# Nanobody variants against a bacterial HTH-like domain-containing protein

The nanobody covers a mostly helical surface on its target, a bacterial HTH-like domain-containing protein. The site combines a helical stretch near the amino terminus with the end of a later helix and its adjoining loop, offering both nonpolar side chains and hydrogen-bond partners.

Target sequence: MKFETLTAILNDMYFNSEEGEAVVMIHLFGIKYAKEIKACDASMKQLAVSAGLQESYGTEISKGVKLAKFVWPKP

Starting nanobody: QLQLVESGGGLVQPGGSLRLSCAASGFTLSDSVMAWVRQPHGKGLEYIATINPIGNLIWYSDSVKGRFTISRDNAKNTLYLQMNSLKPEDTAMYYCAKTQEFHPKRFEYDYKGQGTQVTVSS

Here is the predicted structure of the unmutated complex.
């Protein structure tokens, strides 16, 4: 999966989230795409900024990626 | 010292075209969400186009969709707006803006340039 595709998915998940769930959707993004994110030669900071999000949300992506080893997204 | 300098405005007949440029200095354009906003005389600001840092996410207002094209040249630290099929209603001061987020309907800016005037008149 290309880096540009990940930025589009992240932007869509964040801005199309339900009220009060925007950061939760960043975590879910990290869970769902952990392998694809790790395969990119880019920091979580670069991914957040390139997706049009605040730089500080790179930390939230990282939390989701770490959770991926312990959880499954619901179908 | 952040600066955004717009250029390329002028007087044009209806149906004509203009290309606006925005030279950025004091920050890296490739790290920023950028926008074009306009202000008709005596009216509020209208966001008309927004582009994400790598250029794969673009938004246009319905008033300009299909007629205007936003683009960026990160190597030149420059933002562009190609305006085609211009109408008298497009008459406004045009500003480029650095924003915090790429949001399709919520518009805020950190910095805005001084603007360039576009006048569409017979």
């Amino acid at each position: 999966m290309k880096f540009e595709t990940l930025t589009a998915i992240l932007n869509d998940m964040y801005f199309n989230s339900e009220e009060g769930e925007a950061v939760v959707m960043i975590h879910l993004f990290g869970i769902k795409y952990a392998k694809e994110i790790k395969a990119c030669d880019a920091s979580m900071k670069q991914l957040a900024v390139s997706a049009g999000l605040q730089e500080s949300y790179g930390t939230e992506i990282s939390k989701g990626v770490k959770l991926a080893k312990f959880v499954w997204p619901k179908p | 010292q952040l600066q955004l300098v717009e250029s390329g405005g002028g007087l044009v007949q209806p149906g004509g075209s203009l290309r606006l440029s925005c030279a950025a200095s004091g920050f890296t354009l490739s790290d920023s969400v950028m926008a074009w906003v306009r202000q008709p005389h005596g009216k509020g600001l209208e966001y008309i186009a927004t582009i994400n840092p790598i250029g794969n996410l673009i938004w246009y207002s319905d008033s300009v969709k299909g007629r205007f094209t936003i683009s960026r040249d990160n190597a030149k630290n420059t933002l562009y707006l190609q305006m085609n099929s211009l109408k008298p209603e497009d008459t406004a001061m045009y500003y480029c803006a650095k924003t915090q987020e790429f949001h399709p309907k919520r518009f805020e800016y950190d910095y805005k340039g001084q603007g360039t005037q576009v006048t569409v008149s017979s």

Every effect on binding described here comes from a computed assessment of a modelled structure, not from an experiment. Numbering is sequential along each chain and follows no antibody scheme. All mutations are in the binder, and each mutant is built from and compared with the reference, the best design so far.

## 1. Asn56 to His and Glu101 to Pro

Asn56 rests against target Glu4 and hydrogen-bonds to its backbone and to Thr7, while Glu101 contacts target Phe15 and Gln54. The mutant ranks lower than the start. Its pose is uncertain, and either mutation could be responsible.

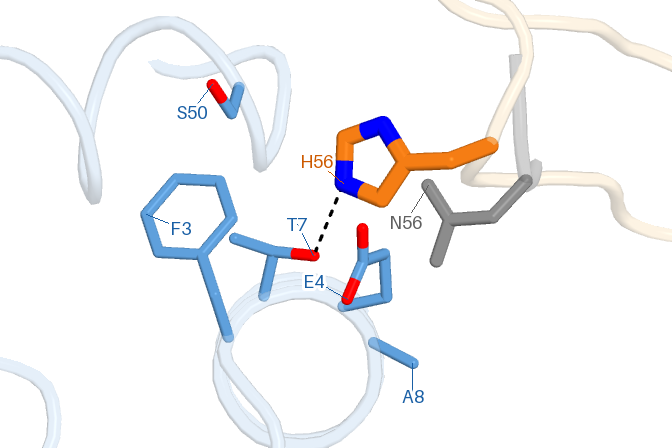
Asn56 to His near target Glu4 and Thr7, with the old side chain gray, the new one orange and target residues blue. These views use one predicted model apiece and draw its polar contacts as dashes; the description keeps to bonds found in a majority of the models.

## 2. Asp31 to Glu and His103 to Gly

Asp31 grazes target Val49, and His103 lies against target Phe15. The predicted effect is negative. No reliable pose emerges. Glycine would give up side-chain contact with Phe15, but the two mutations are not separated.

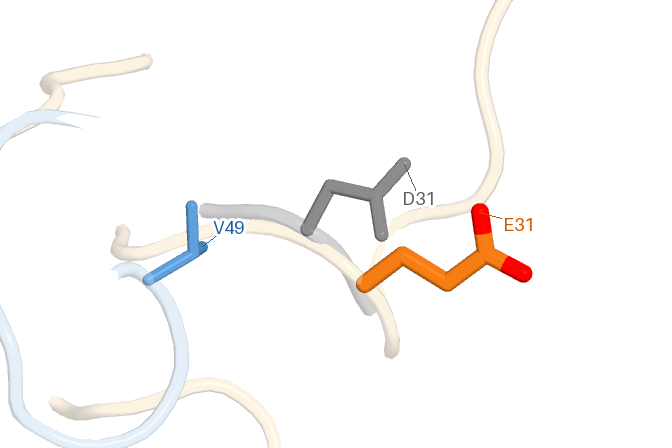
Asp31 to Glu beside target Val49.

## 3. Asp31 to Asn

Asp31, with its faint contact to target Val49, now changes alone. This mutant ranks higher and becomes the reference. Asn31 brushes target Gln46 as well as Val49. A neutral amide may suit this partly nonpolar edge better than a charge, though such light contacts explain little.

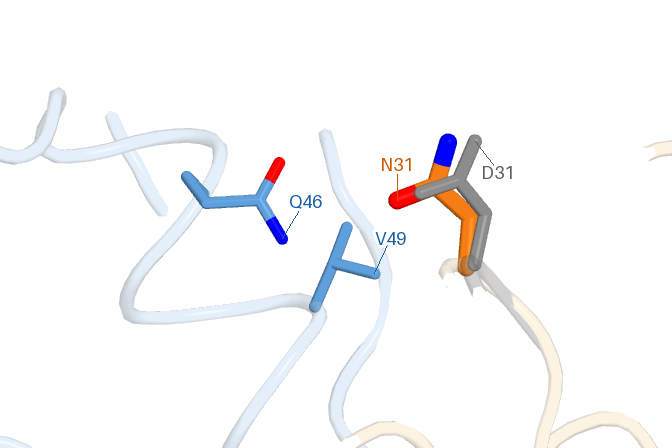
Asp31 to Asn with target Gln46 and Val49.

## 4. Asn52 to Ser and Pro104 to Ser

Asn52 hydrogen-bonds to the backbone of target Ser50, while Pro104 has no consistent contact in this reference. By the model, the mutant is far less likely to bind. It cannot be placed reliably. Serine may be too short to keep the bond, or losing proline may loosen the binder's loop.

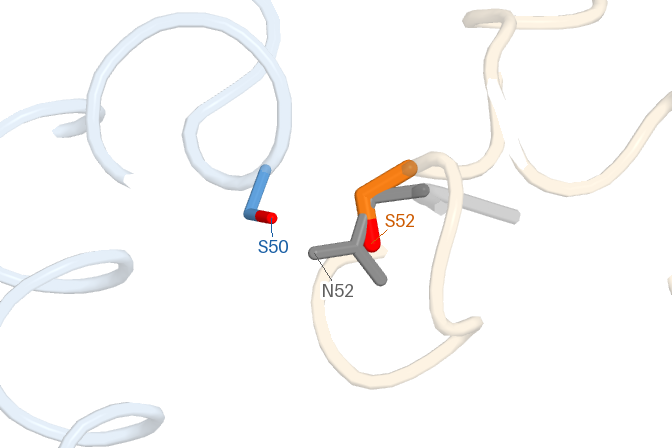
Asn52 to Ser next to target Ser50.

## 5. Glu101 to Ala

Glu101 sits against target Phe15 and Gln54. Trimming it to alanine has a large negative predicted effect. The new contacts are uncertain, but a lone methyl group probably offers too little surface or polarity here.

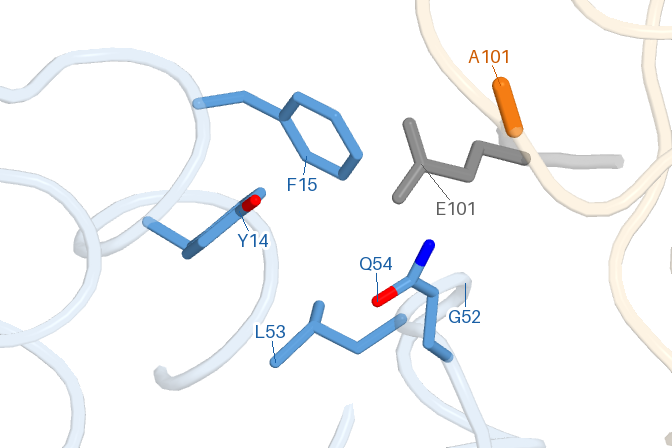
Glu101 to Ala near target Phe15 and Gln54.

## 6. Val33 to Leu and Glu101 to Ala

Val33 meets Gly52 in the target's loop, and Glu101 meets target Phe15 and Gln54. The pair ranks far lower, with no dependable pose. Alanine alone already carries a large penalty, so all that can be said of leucine is that it brings no rescue.

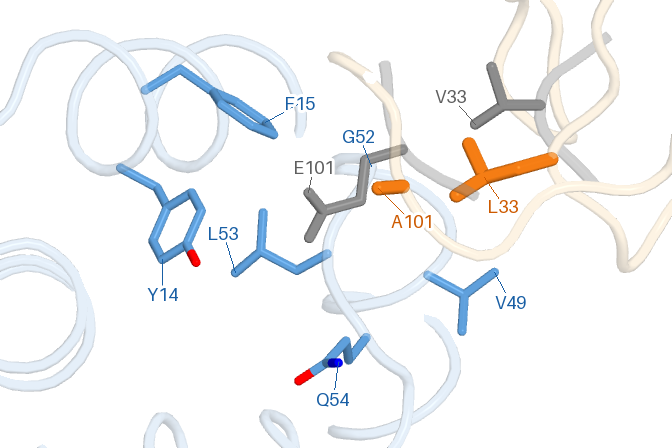
Val33 to Leu and Glu101 to Ala with target Phe15, Gly52 and Gln54.

## 7. Glu101 to Tyr

An aromatic ring replaces the glutamate that touches target Phe15 and Gln54. The model makes binding much less likely. The pose is unresolved, though the rigid ring may be too bulky for this spot.

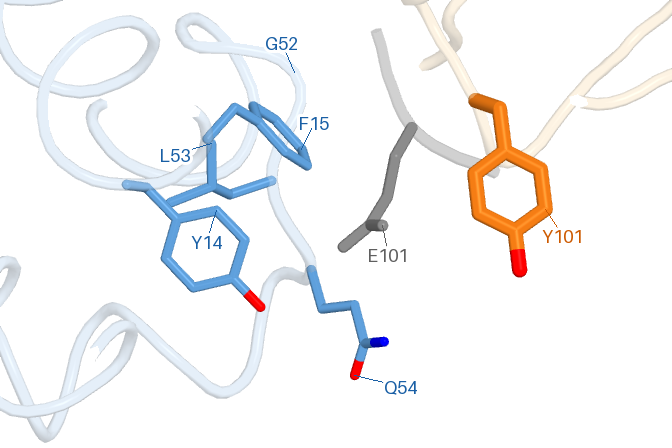
Glu101 to Tyr, laid onto the reference pose, near target Phe15 and Gln54.

## 8. Asn31 to Thr and Asn56 to His

Asn31 skims target Gln46 and Val49, and Asn56 bonds to target Glu4 and Thr7. The predicted effect is strongly negative, and no pose is trustworthy. His56 is shared with mutant 1, which casts suspicion on it, but neither mutant isolates it.

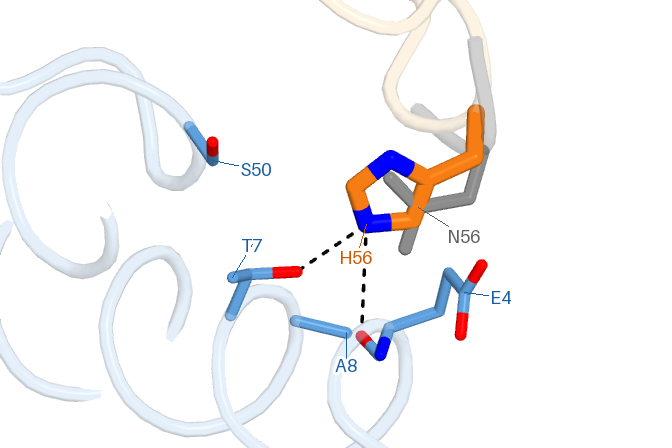
Asn56 to His beside target Glu4, Thr7 and Ala8.

## 9. His103 to Tyr

His103 leans on target Phe15. With tyrosine there, the design ranks far lower. Its placement is uncertain, but a larger ring plausibly crowds the approach to Phe15.

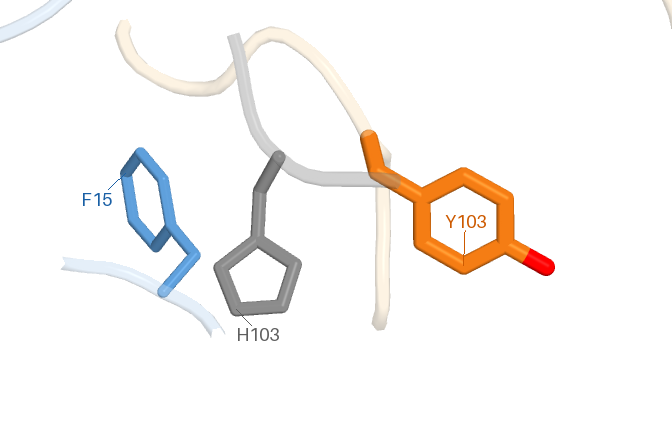
His103 to Tyr, overlaid on the reference pose, with target Phe15.

## 10. Asn56 to Asp and Phe102 to Leu

Asn56 bonds to target Glu4 and Thr7. The backbone of Phe102 hydrogen-bonds to target Asn11 and to the backbone of target Gly52. This mutant is much less likely to bind, by the model, and has no clear pose. Aspartate loses the amide's donor and brings a like charge near Glu4, while leucine might shift the binder's backbone; either could contribute.

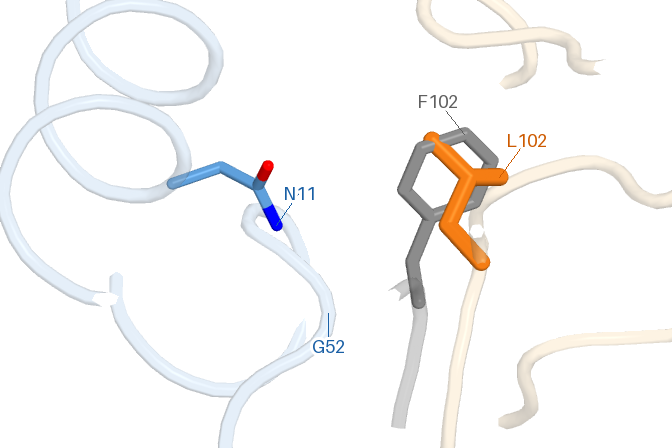
Phe102 to Leu, laid onto the reference pose, with target Asn11 and Gly52.

## 11. Asn56 to Ile and Glu101 to Val

Branched nonpolar residues replace Asn56, at target Glu4 and Thr7, and Glu101, at target Phe15 and Gln54. The mutant ranks far lower. Its contacts cannot be read with confidence, but neither new side chain can hydrogen-bond, a likely cost.

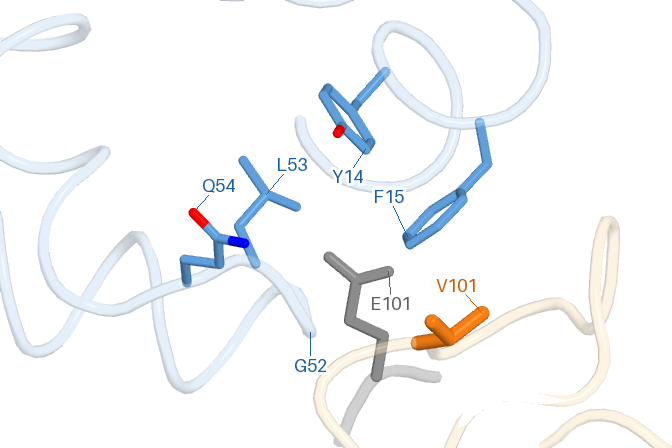
Glu101 to Val beside target Phe15 and Gln54.

## 12. Val33 to Glu and Glu101 to Met

Val33 touches target Gly52, and Glu101 touches target Phe15 and Gln54. Together the mutations have a large negative predicted effect and leave the pose in doubt. A charge against the target's loop, lost polarity at 101, or both may be the cause.

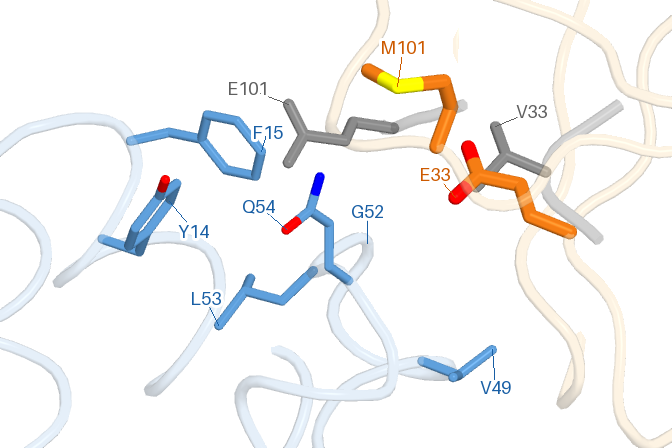
Val33 to Glu and Glu101 to Met near target Phe15, Gly52 and Gln54.

## 13. Phe102 to Tyr

Phe102 bonds through its backbone to target Asn11 and Gly52. Adding one hydroxyl makes binding far less likely in the model. No pose is well defined. Tyrosine has the same backbone groups, so the hydroxyl may fit poorly and pull them out of alignment.

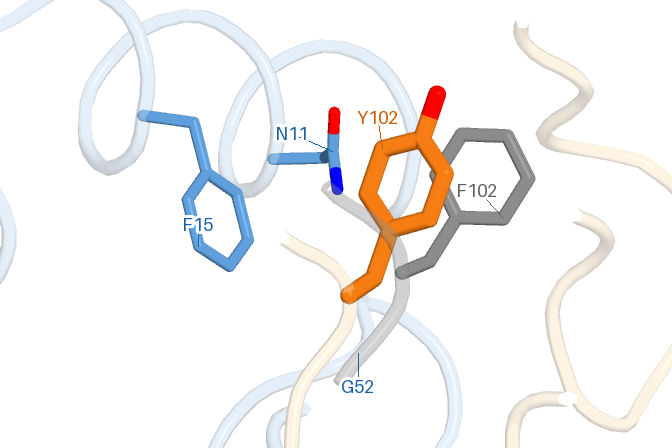
Phe102 to Tyr with target Asn11, Phe15 and Gly52.

## 14. Pro53 to Tyr

Pro53 nestles against target Val49 and Ser50. The tyrosine mutant ranks far lower and lacks a reliable pose. Proline's compact ring probably both fits this helix end and restrains the loop carrying binder Asn52 and Asn56.

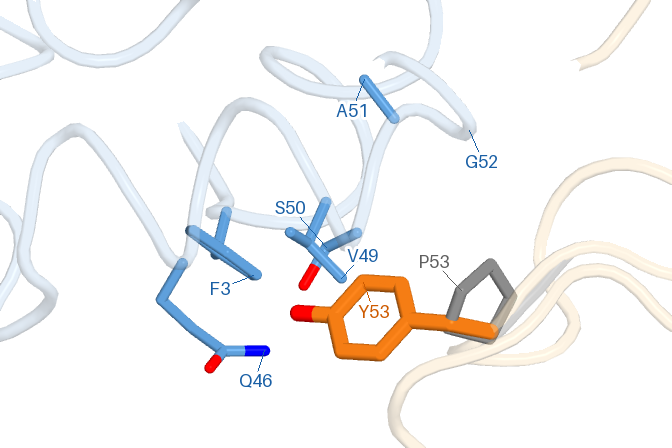
Pro53 to Tyr, overlaid on the reference pose, near target Val49 and Ser50.

## 15. Leu29 to Phe and His103 to Asn

Leu29 makes no lasting contact with the target, while His103 rests on target Phe15. The predicted effect is strongly positive, and both mutations join Asn31 in the new reference.

Phe29 also lacks a lasting contact, and Asn103 stays against Phe15. The added bonds come from unchanged binder Lys105, which now hydrogen-bonds to target Asn16 and the backbone of Phe15. The smaller asparagine may let its loop settle closer, or Phe29 may adjust the nanobody's internal packing. Neither is tested alone, so the credit belongs to the pair.

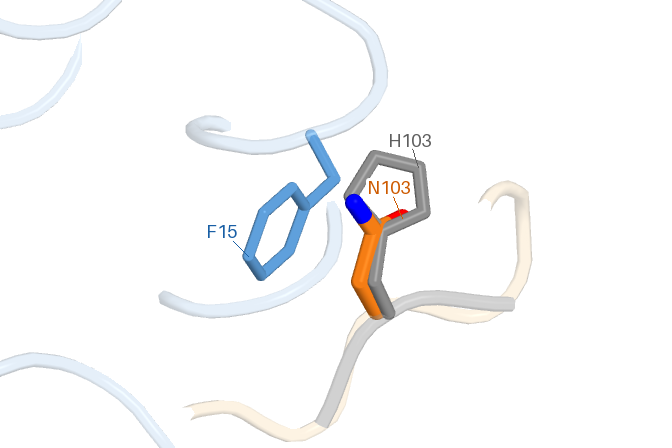
His103 to Asn against target Phe15.

## 16. Asn56 to His

Asn56 still contacts target Glu4 and bonds to its backbone and to Thr7. Histidine alone ranks far lower than the new reference. Yet His56 keeps all these interactions, so the contacts do not explain the drop. The ring may make them with poorer geometry, which would also fit mutants 1 and 8.

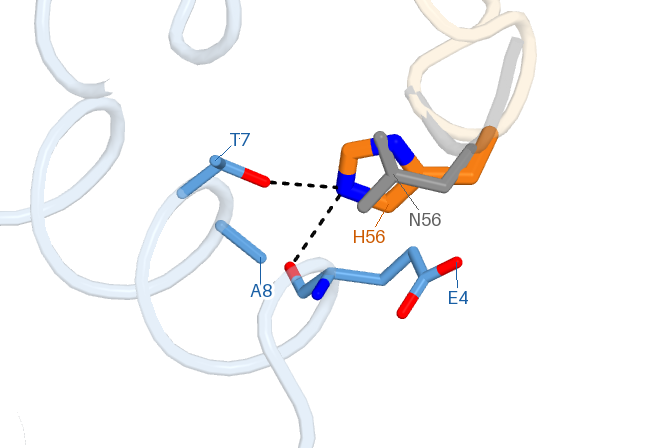
Asn56 to His with target Glu4, Thr7 and Ala8.

## 17. Glu101 to Gln

In this reference, Glu101 touches target Phe15 but no longer target Gln54. The predicted effect of glutamine is about neutral, and the reference keeps glutamate. Gln101 retains the Phe15 contact, suggesting that the negative charge is dispensable in this background.

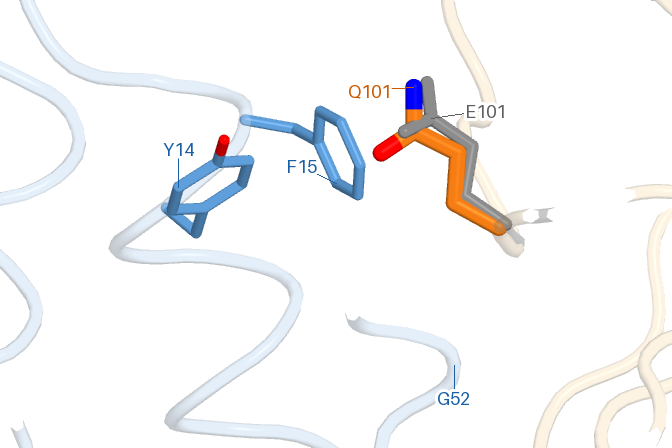
Glu101 to Gln near target Tyr14, Phe15 and Gly52.

## 18. Glu101 to Thr

A shorter polar side chain replaces Glu101 against target Phe15. The ranking is essentially unchanged, so the reference stands. Thr101 also reaches Phe15. Polarity with modest bulk may be enough here, or the Lys105 bonds may make this reference more forgiving than the one used for alanine and tyrosine.

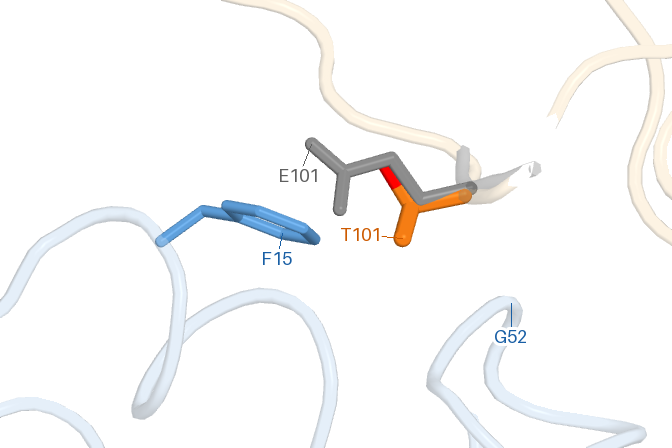
Glu101 to Thr beside target Phe15 and Gly52.

## The best design and what the target favors

Mutant 15 is the best overall and ranks far higher than the start. It carries Leu29 to Phe, Asp31 to Asn and His103 to Asn, and its interface is predicted with confidence.

Final nanobody: QLQLVESGGGLVQPGGSLRLSCAASGFTFSNSVMAWVRQPHGKGLEYIATINPIGNLIWYSDSVKGRFTISRDNAKNTLYLQMNSLKPEDTAMYYCAKTQEFNPKRFEYDYKGQGTQVTVSS

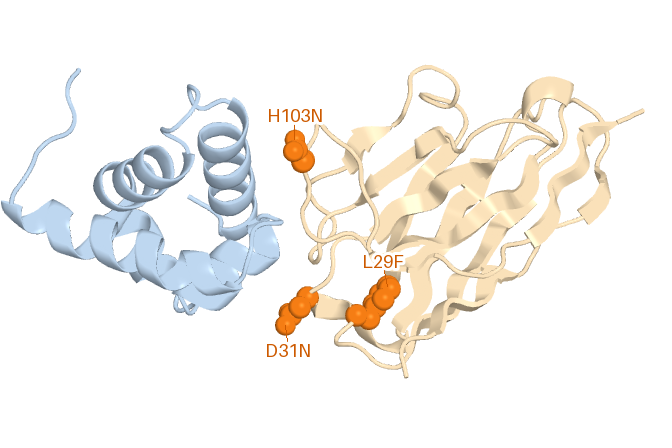
The whole final complex, with the target pale blue, the binder pale orange and side chains that differ from the start as orange spheres.

The predictions favor two binder segments as the core of the interface. In the first, Asn52 bonds to the backbone of target Ser50, and Asn56 to target Glu4 and Thr7. Nonpolar residues surround these short amides: Pro53 on target Val49 and Ser50, Ile54 on target Phe3, Glu4 and Ser50, and Leu57 on target Ala8 and Asn11. Binder Ile54 and Leu57 are never varied, and Asn52 changes only in a pair.

In the second segment, Phe102 presents its backbone to target Asn11 and Gly52. Binder residues 101, 103 and 104 gather around target Phe15, and Lys105 bonds to that residue's backbone and to target Asn16. The model prefers Asn103 together with Phe29, and in that setting accepts Glu, Gln or Thr at 101. At the edge, beside target Val49, it favors neutral Asn31 over aspartate.

The predictions argue most clearly against added aromatic bulk, whether tyrosine at binder positions 53, 101, 102 or 103 or histidine at 56, and against cutting 101 back to alanine. They favor compact polar side chains at 31, 52, 56 and 103, with Pro53 and Phe102 left in place.